# Substitutions in a nanobody against a bacterial nucleotidyltransferase

The target is a nucleotidyltransferase, or possibly one domain of it, from the Bacteroidota/Chlorobiota group.

Target sequence: MDKKYALNIAKRFSAEIKNIISAENVILFGSYAKGNYHKWSDIDIAIIVKNSNFDYFDIYKKLGAITLKLDTRIEPIIMDRTKDYSGFIESIKKEGIVIRS

Starting nanobody, numbered sequentially along the chain: QVQLVESGGGLVQAGGSLRLSCAASGYIDSKYYMGWFRQAPGKEREGVAAMSPSSGYTLYADSVKGRFTISRDKGKNTVYLQMDSLKPEDTATYYCAAFRLALIGSDKTQWGQGTQVTVSS

Here is the predicted structure of the unmutated complex.
Amino acid sequence: MDKKYALNIAKRFSAEIKNIISAENVILFGSYAKGNYHKWSDIDIAIIVKNSNFDYFDIYKKLGAITLKLDTRIEPIIMDRTKDYSGFIESIKKEGIVIRS
Amino acid sequence: QVQLVESGGGLVQAGGSLRLSCAASGYIDSKYYMGWFRQAPGKEREGVAAMSPSSGYTLYADSVKGRFTISRDKGKNTVYLQMDSLKPEDTATYYCAAFRLALIGSDKTQWGQGTQVTVSS
Repeated sequence: MDKKYALNIAKRFSAEIKNIISAENVILFGSYAKGNYHKWSDIDIAIIVKNSNFDYFDIYKKLGAITLKLDTRIEPIIMDRTKDYSGFIESIKKEGIVIRS
Repeated sequence: QVQLVESGGGLVQAGGSLRLSCAASGYIDSKYYMGWFRQAPGKEREGVAAMSPSSGYTLYADSVKGRFTISRDKGKNTVYLQMDSLKPEDTATYYCAAFRLALIGSDKTQWGQGTQVTVSS
């Protein structure tokens, strides 16, 4: 398992979620973006949204169906940019790999 | 394998409060969220609140935001659900769950036995 594979999975995941959630950005981050991954590392994918006008549990259930189809190491995290009090989203944008903008 | 044991359910008047506890016995992978789902008779089980064990990141269903608060005891594998301003529509069996966020609702989710919460008008 390598970074090229993780990027391909993230791109496929980004395409699959278009009908589920309106993402402003999709960003691969964590160990695969940093290059310190191992074969059991999660594929961390940030889904940045403009607002949270949806039920989080309903959306995560739908995302889970996609991870089961593609790769169960995918860890999707929905982040509302209006609620980034710690600056975590900005850190991810700086250090991650943008899959969709 | 983990065993999840809920407690704190009961009968309460509308506007009242209850606090649910869920104790985990055994190992829980640091990537697993712990949280609460509920199911009323004849309805599908729905998510209520969940918390990441490592980051403290929390999720809430829209129907409970501002009324329910999830928390945990860092020294123990125990999560709590503080339920305030309870409404009759909160009446349900509440289940503690341990799950990977990406696999929520799958057969990989580990469930407790449930505790009944009844809110009378």

Every structure and binding outcome here comes from computation, not experiment.

## Round 1: S30R

The binder's Ser30, in CDR1, has no lasting contact with the target. What does a long, positive arginine do there?

Predicted binding is essentially unchanged, so the starting design remains the running best. Arg30 finds no partner either. The binder's Tyr57 picks up contacts with target Ile77, Met79 and Phe88, to no evident benefit.

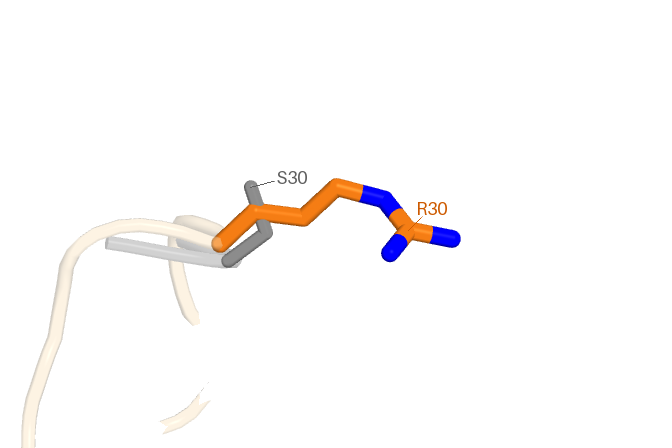
S30R, with no target residue near enough to draw; close-ups show old side chains in gray, new ones in orange and target residues in blue. Dashes in these pictures mark polar contacts in a single prediction; the text goes by what most predictions agree on, which may be fewer bonds.

## Round 2: L101W and L103Q

In the binder's CDR3, Leu101 rests against target Tyr60, and Leu103 against target Leu68 and Thr72. What happens when the first grows to tryptophan and the second becomes polar glutamine?

The variant scores level with the running best and is set aside. Trp101 reaches target Phe57 as well as Tyr60, but Gln103 disengages. The binder also repositions, losing hydrogen bonds to the target's Ile78 backbone and Thr67. Gains and losses may cancel.

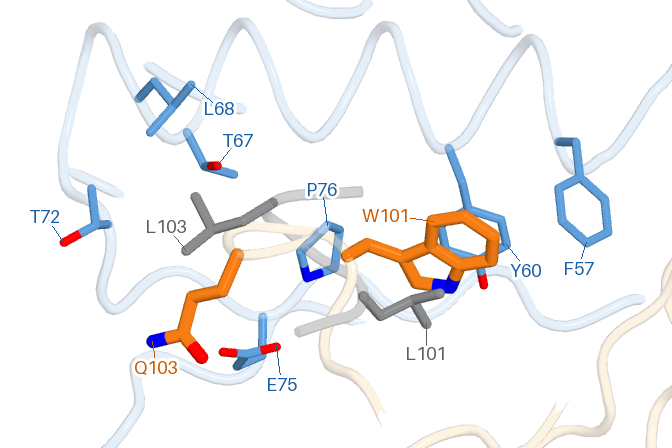
L101W and L103Q with target Phe57, Tyr60, Leu68 and Thr72.

## Round 3: S52R

The binder's Ser52, in CDR2, makes no consistent target contact. How does arginine fare here?

Predicted binding is improved, and S52R joins the running best. Arg52 itself holds nothing steadily, but the binder's Tyr57 gains a hydrogen bond to target Tyr60 and a contact with Ile77. Any benefit therefore seems indirect.

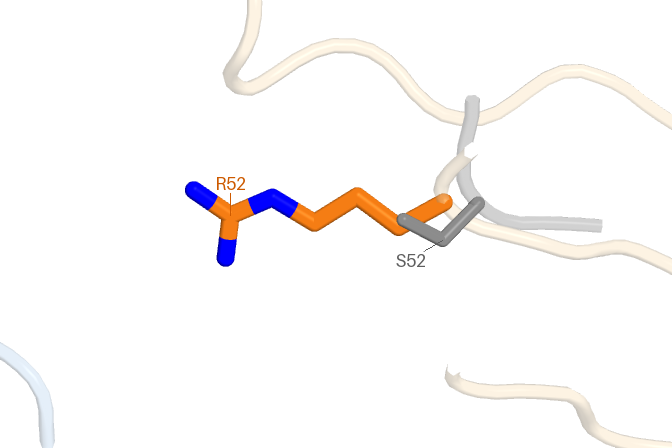
S52R, with no target residue close enough to draw.

## Round 4: L59M, L101R and L103S

The binder's Leu59, in CDR2, lies against target Phe57 and Tyr60, while Leu101 touches Tyr60 and Leu103 touches Leu68. What if these leucines become methionine, arginine and serine?

The variant is expected to be a far weaker binder and is dropped. No reliable binding arrangement emerges, so there are no new contacts to read. Offering charged and polar groups to hydrophobic partners is a plausible cause, though no single substitution can be blamed.

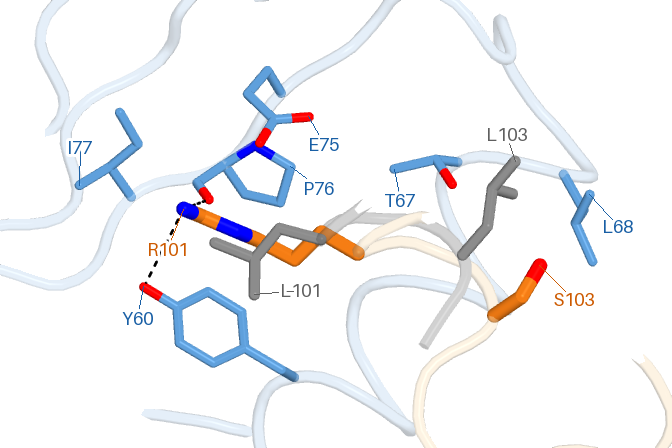
L101R and L103S with target Tyr60, Leu68 and Glu75.

## Round 5: K31R and R100K

The binder's Lys31, in CDR1, forms a salt bridge with target Asp42, and Arg100, in CDR3, bridges to Asp42 and Glu75. Does it matter which positive residue sits where?

Predicted binding hardly moves, and the running best stands. Arg31 keeps its bridge and adds a hydrogen bond to the target's Trp40 backbone. Lys100 lets go, while the binder's Arg52 now pairs with Asp42. Neighboring positive groups may be able to cover for one another.

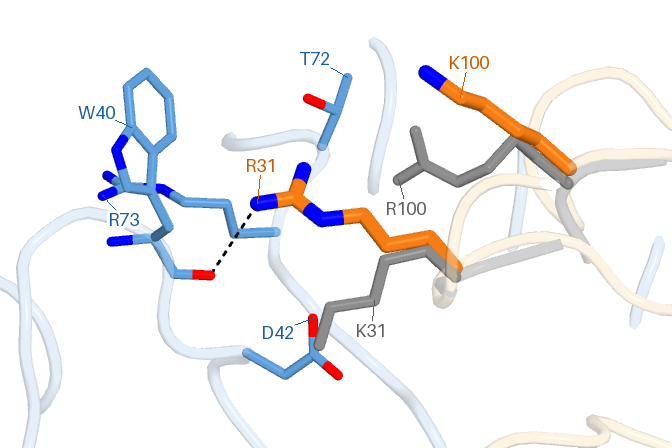
K31R and R100K, with the old binder laid onto the new pose, beside target Trp40, Asp42 and Arg73.

## Round 6: Y57F and R100S

The binder's Tyr57, in CDR2, touches target Ile77 and hydrogen-bonds to Tyr60 and the Ile78 backbone. Arg100 pairs with the target's Asp42 and Glu75. What follows from removing the former's hydroxyl and the latter's charge?

The pair is predicted to weaken binding and is not kept. The binder cannot be placed with confidence. Either loss of polar contacts could be responsible.

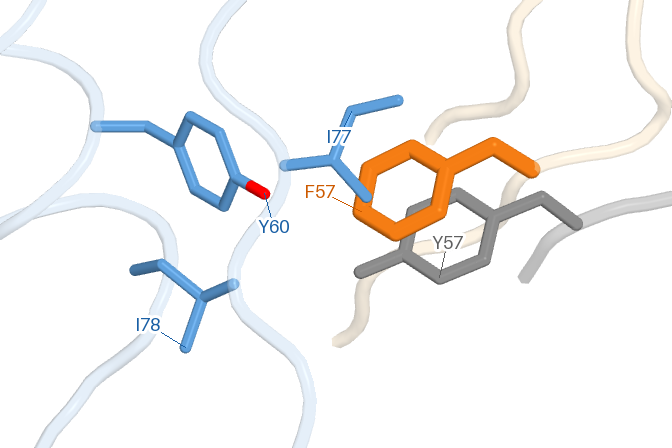
Y57F with target Tyr60, Ile77 and Ile78.

## Round 7: K31R and Y57F

Suppose Arg100 stays, while the binder's Lys31, partner of target Asp42, becomes arginine and the hydrogen-bonding Tyr57 becomes phenylalanine. How does that compare?

It scores below the running best and is discarded. Arg31 preserves the salt bridge. Phe57 of the binder still touches target Ile77, but the hydrogen bonds to Tyr60 and Ile78 are gone. Since K31R was tolerated in round 5, the missing hydroxyl is the likelier cause.

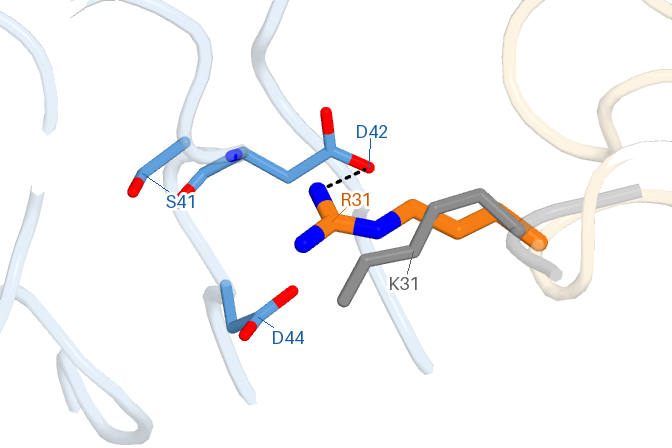
K31R with target Ser41, Asp42 and Asp44.

## Round 8: Y32R and G56D

Neither Tyr32 in the binder's CDR1 nor Gly56 in CDR2 engages the target steadily. What comes of making one positive and the other negative?

This design is expected to be a stronger binder, and both substitutions enter the running best. Neither new side chain makes a firm contact. In CDR3, Arg100 trades its bridge to target Asp42 for a hydrogen bond to the Thr72 backbone, and Ala102 meets target Glu75. These small changes do not clearly explain the gain.

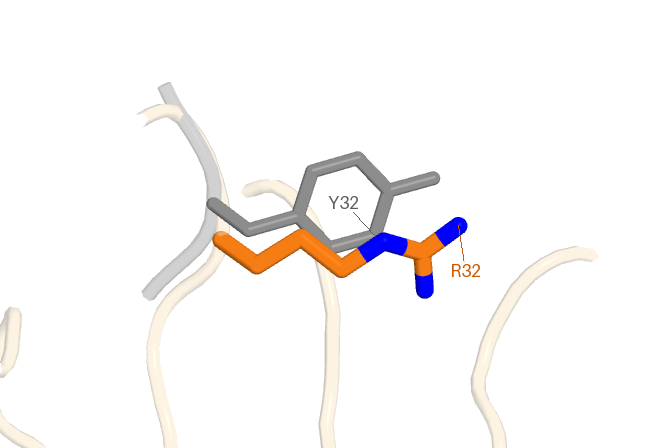
Y32R, with no target residue near enough to draw.

## Round 9: S30R and Y33W

The binder's Ser30 and Tyr33, both in CDR1, lack stable target partners. What do arginine and a larger aromatic ring bring?

Predicted binding is sharply reduced, and neither is kept. Arg30 stays free, and Trp33 hydrogen-bonds to target Glu75. However, the binder's Tyr57 loses its hydrogen bond to target Tyr60, Ile104 leaves that same ring, and Ala102 leaves Glu75. S30R alone was neutral earlier, so tryptophan may be unsettling its neighbors.

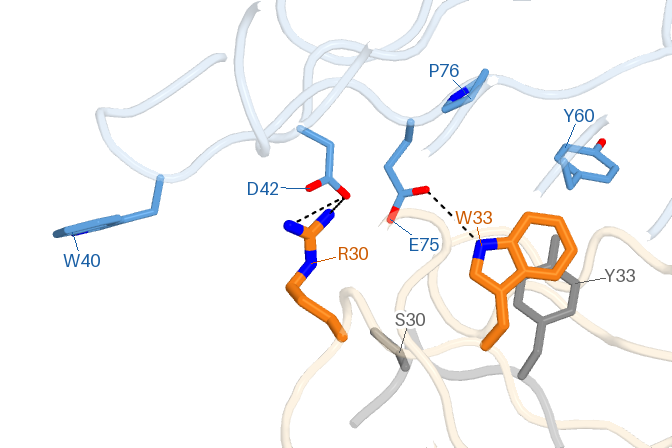
Y33W and S30R with target Asp42, Tyr60, Glu75 and Pro76.

## Round 10: A50M

The binder's small Ala50, in CDR2, touches target Phe57. What does a longer hydrophobic side chain do?

On its own, A50M scores far below the running best and is set aside. The prediction gives no dependable complex. Methionine may be hard to accommodate among these particular neighbors, but there are no contacts to confirm it.

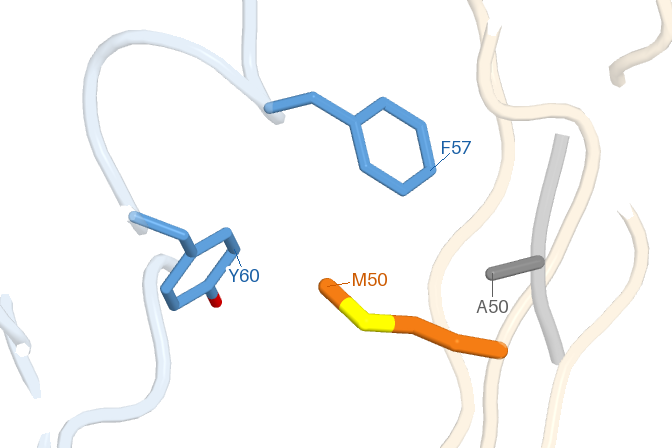
A50M with target Phe57 and Tyr60.

## Round 11: Y33W and L101V

Here the binder's unengaged Tyr33 becomes tryptophan, while Leu101, against target Tyr60, shortens to valine. How do the two combine?

They are predicted to weaken binding greatly and are dropped. Trp33 again bonds to target Glu75, and Val101 touches Tyr60 and Pro76. The binder's Arg52 gains a bridge to target Asp44, yet the losses of round 9 recur. That repetition points toward Trp33.

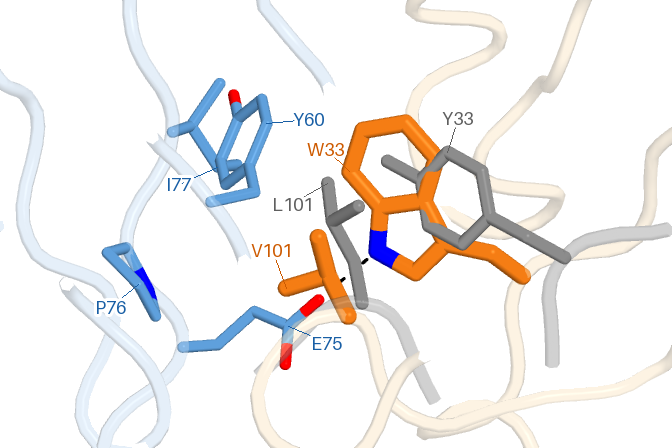
L101V and Y33W with target Tyr60, Glu75, Pro76 and Ile77.

## Round 12: S30R, Y33W and A50M

The binder's Ser30 and Tyr33 have no regular partners, and Ala50 meets target Phe57. What happens when all three grow together?

Predicted binding is reduced, though less than in rounds 9 and 10, and the running best stays. The binder settles differently, with Trp33 against target Tyr60, Met50 against Phe57 and Tyr60, and Arg30 still free. Binder Leu59 loses target Phe57, and Arg100 loses Glu75. The penalties do not add up, perhaps because repositioning makes room.

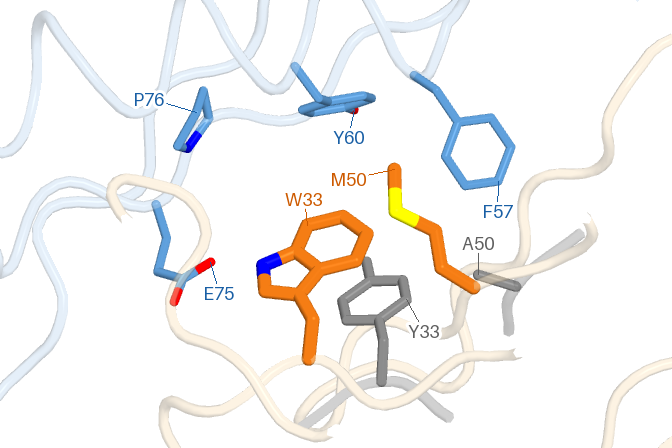
A50M and Y33W with target Phe57, Tyr60, Glu75 and Pro76.

## Round 13: Y33W, A50M and I104M

The binder's Ile104, in CDR3, lies against target Phe57, Tyr60 and Lys61. What if it becomes methionine, alongside the same substitutions at the free Tyr33 and at Ala50, beside target Phe57?

Predicted binding is about unchanged, so nothing is carried forward. The binder again shifts, with Trp33 on target Tyr60 and Met50 on both aromatic rings. Met104 keeps isoleucine's partners, and binder Arg52 replaces Arg100 at target Glu75. A flexible methionine may ease the fit, although round 12 also differs at position 30.

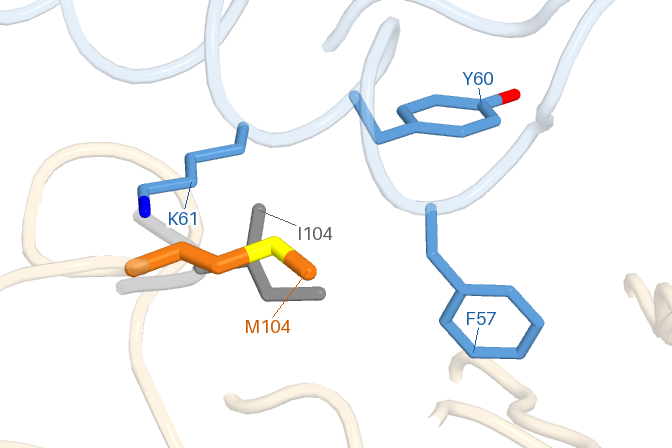
I104M with target Phe57, Tyr60 and Lys61.

## Round 14: S30R, M34Y and S55V

The binder's Ser30 and Met34 in CDR1, and Ser55 in CDR2, all lack persistent target contacts. What do arginine, tyrosine and valine change?

The trio scores above the running best, and all three are adopted. Only Val55 engages, meeting target Phe88, while the neighboring binder Asp56 gains a hydrogen bond to target Ser86. Binder Ile104 slips off target Tyr60 and Lys61. A hydrophobic side chain suits phenylalanine and could explain the gain, but S55V is not tested alone.

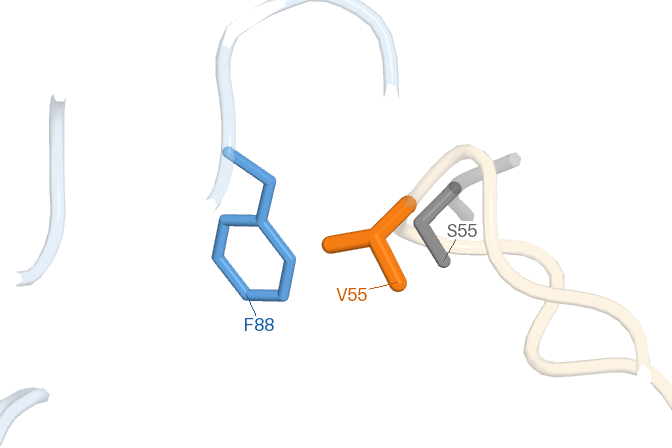
S55V, with the old binder laid onto the new pose, beside target Phe88.

## Round 15: L101V and I104M

The binder's Leu101 touches target Tyr60, and Ile104 now touches only Phe57. How do valine and methionine perform in this setting?

The pair is predicted to strengthen binding and joins the running best. Val101 nestles among target Tyr60, Leu63, Glu75 and Pro76, and its backbone hydrogen-bonds to Glu75. Met104 reaches Tyr60 and Lys61. Binder Tyr33 now engages target Glu75 and Pro76, and Arg100 regains Asp42.

The shorter valine may let CDR3 sit closer. That would make its neighbors important, since it fared poorly with Trp33 in round 11.

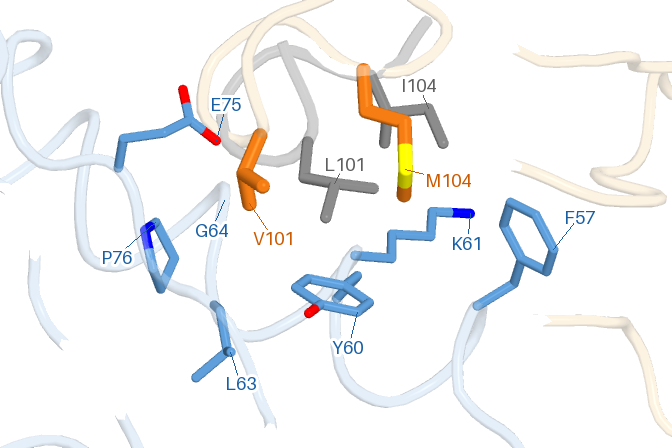
L101V and I104M with target Tyr60, Lys61, Leu63, Glu75 and Pro76.

## Round 16: Y33W and K108H

The binder's Tyr33 now touches target Glu75 and hydrogen-bonds to Tyr60 and the Pro76 backbone. Lys108, in CDR3, has no regular partner. What do tryptophan and histidine do?

The result is expected to be a weaker binder and is not kept. His108 stays free. Trp33 lies against target Tyr60 and bonds to Glu75 but gives up tyrosine's hydrogen bonds. Binder Val101 loses its packing with Glu75, and Asp56 its bond to target Ser86. The larger ring probably fits less well.

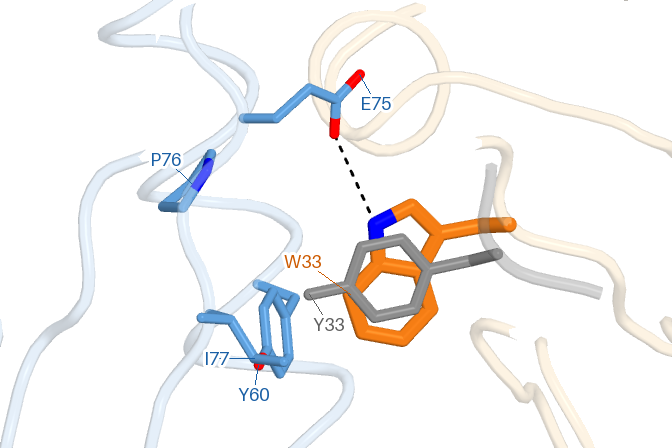
Y33W with target Tyr60, Glu75, Pro76 and Ile77.

## Round 17: L59D

The binder's Leu59 sits among target Tyr56, Phe57 and Tyr60. What does a short, negative aspartate do there?

Predicted binding is greatly reduced, so leucine stays. Asp59 retains only Tyr56, and binder Tyr57 loses its hold on target Ile78. This lone substitution probably both uncovers the aromatic patch and puts a charge where it is poorly solvated.

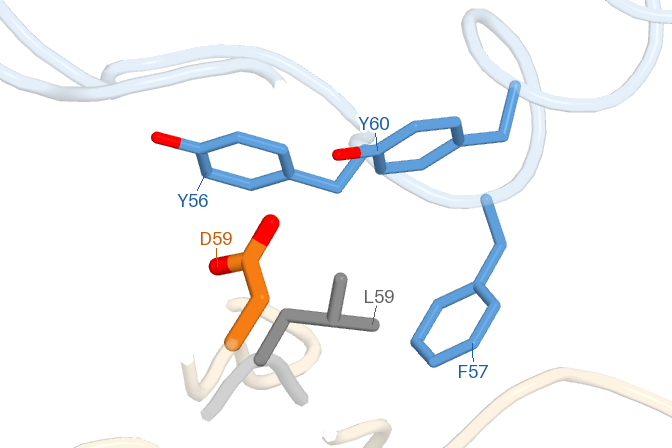
L59D with target Tyr56, Phe57 and Tyr60.

## Round 18: A50M and L103H

The binder's Ala50 touches target Phe57, and Leu103 only grazes target Leu68. How do methionine and histidine fare?

Predicted binding is improved, and both enter the running best. Met50 spans target Phe57 and Tyr60, while His103 remains marginal. Binder Arg100 loses target Glu75, and Asp62 loses contacts with target Asp55. Fuller coverage of the aromatic rings may help, but round 10 suggests that Met50 needs suitable surroundings, and His103 may contribute.

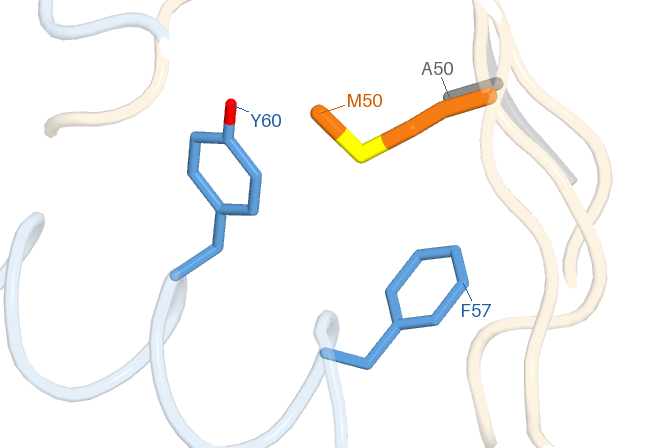
A50M with target Phe57 and Tyr60.

## Round 19: Y33L and V55W

The binder's Tyr33 touches target Glu75 and bonds to the Pro76 backbone, while Val55 meets target Ile77 and Phe88. What if the first shrinks and the second grows?

The variant scores below the running best and is dropped. Trp55 keeps valine's partners and adds target Phe29, but Leu33 scarcely reaches Glu75 and loses the hydrogen bond. Binder Arg52 switches from target Asp44 to Glu75. Losing tyrosine, crowding by tryptophan, or both could be responsible.

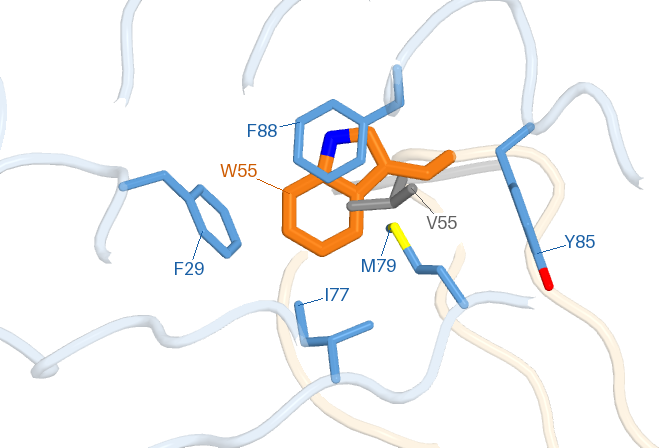
V55W with target Phe29, Ile77, Tyr85 and Phe88.

## What the predictions favor

The overall best is the round 18 design, carrying S30R, Y32R, M34Y, A50M, S52R, S55V, G56D, L101V, L103H and I104M. It scores far above the start, with a confidently predicted interface.

Final sequence: QVQLVESGGGLVQAGGSLRLSCAASGYIDRKRYYGWFRQAPGKEREGVAMMRPSVDYTLYADSVKGRFTISRDKGKNTVYLQMDSLKPEDTATYYCAAFRVAHMGSDKTQWGQGTQVTVSS

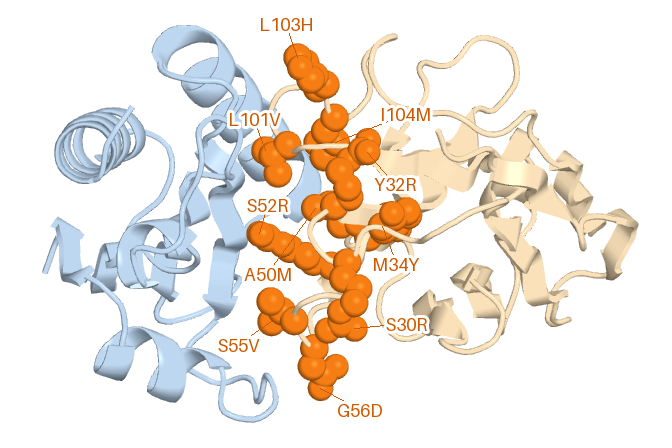
The final complex, with the target pale blue, the binder pale orange and side chains that differ from the start as orange spheres.

Above all, the predictions favor hydrophobic cover for the target's helical patch around Phe57 and Tyr60. The binder supplies it through Met50, Leu59, Val101 and Met104, supported by framework Phe37 and Ala61. Along the target's strand from Glu75 to Ile78, they favor tyrosines at binder positions 33 and 57, which combine ring contact with hydrogen bonds to the target backbone.

Around the edges, the favored design sets Val55 against target Ile77 and Phe88, Asp56 by Ser86, and Ala102 against Leu68 and Thr72. Its Arg52 and Arg100 pair with the target's acidic Asp44 and Asp42. Binder positions 30 and 103 appear more tolerant.

The predictions argue against aspartate at binder position 59, removing the hydroxyl at 57, and tryptophan at 33, which at best breaks even. Extra bulk at 50 is favored only in combination, so it should be judged together with the residues around it.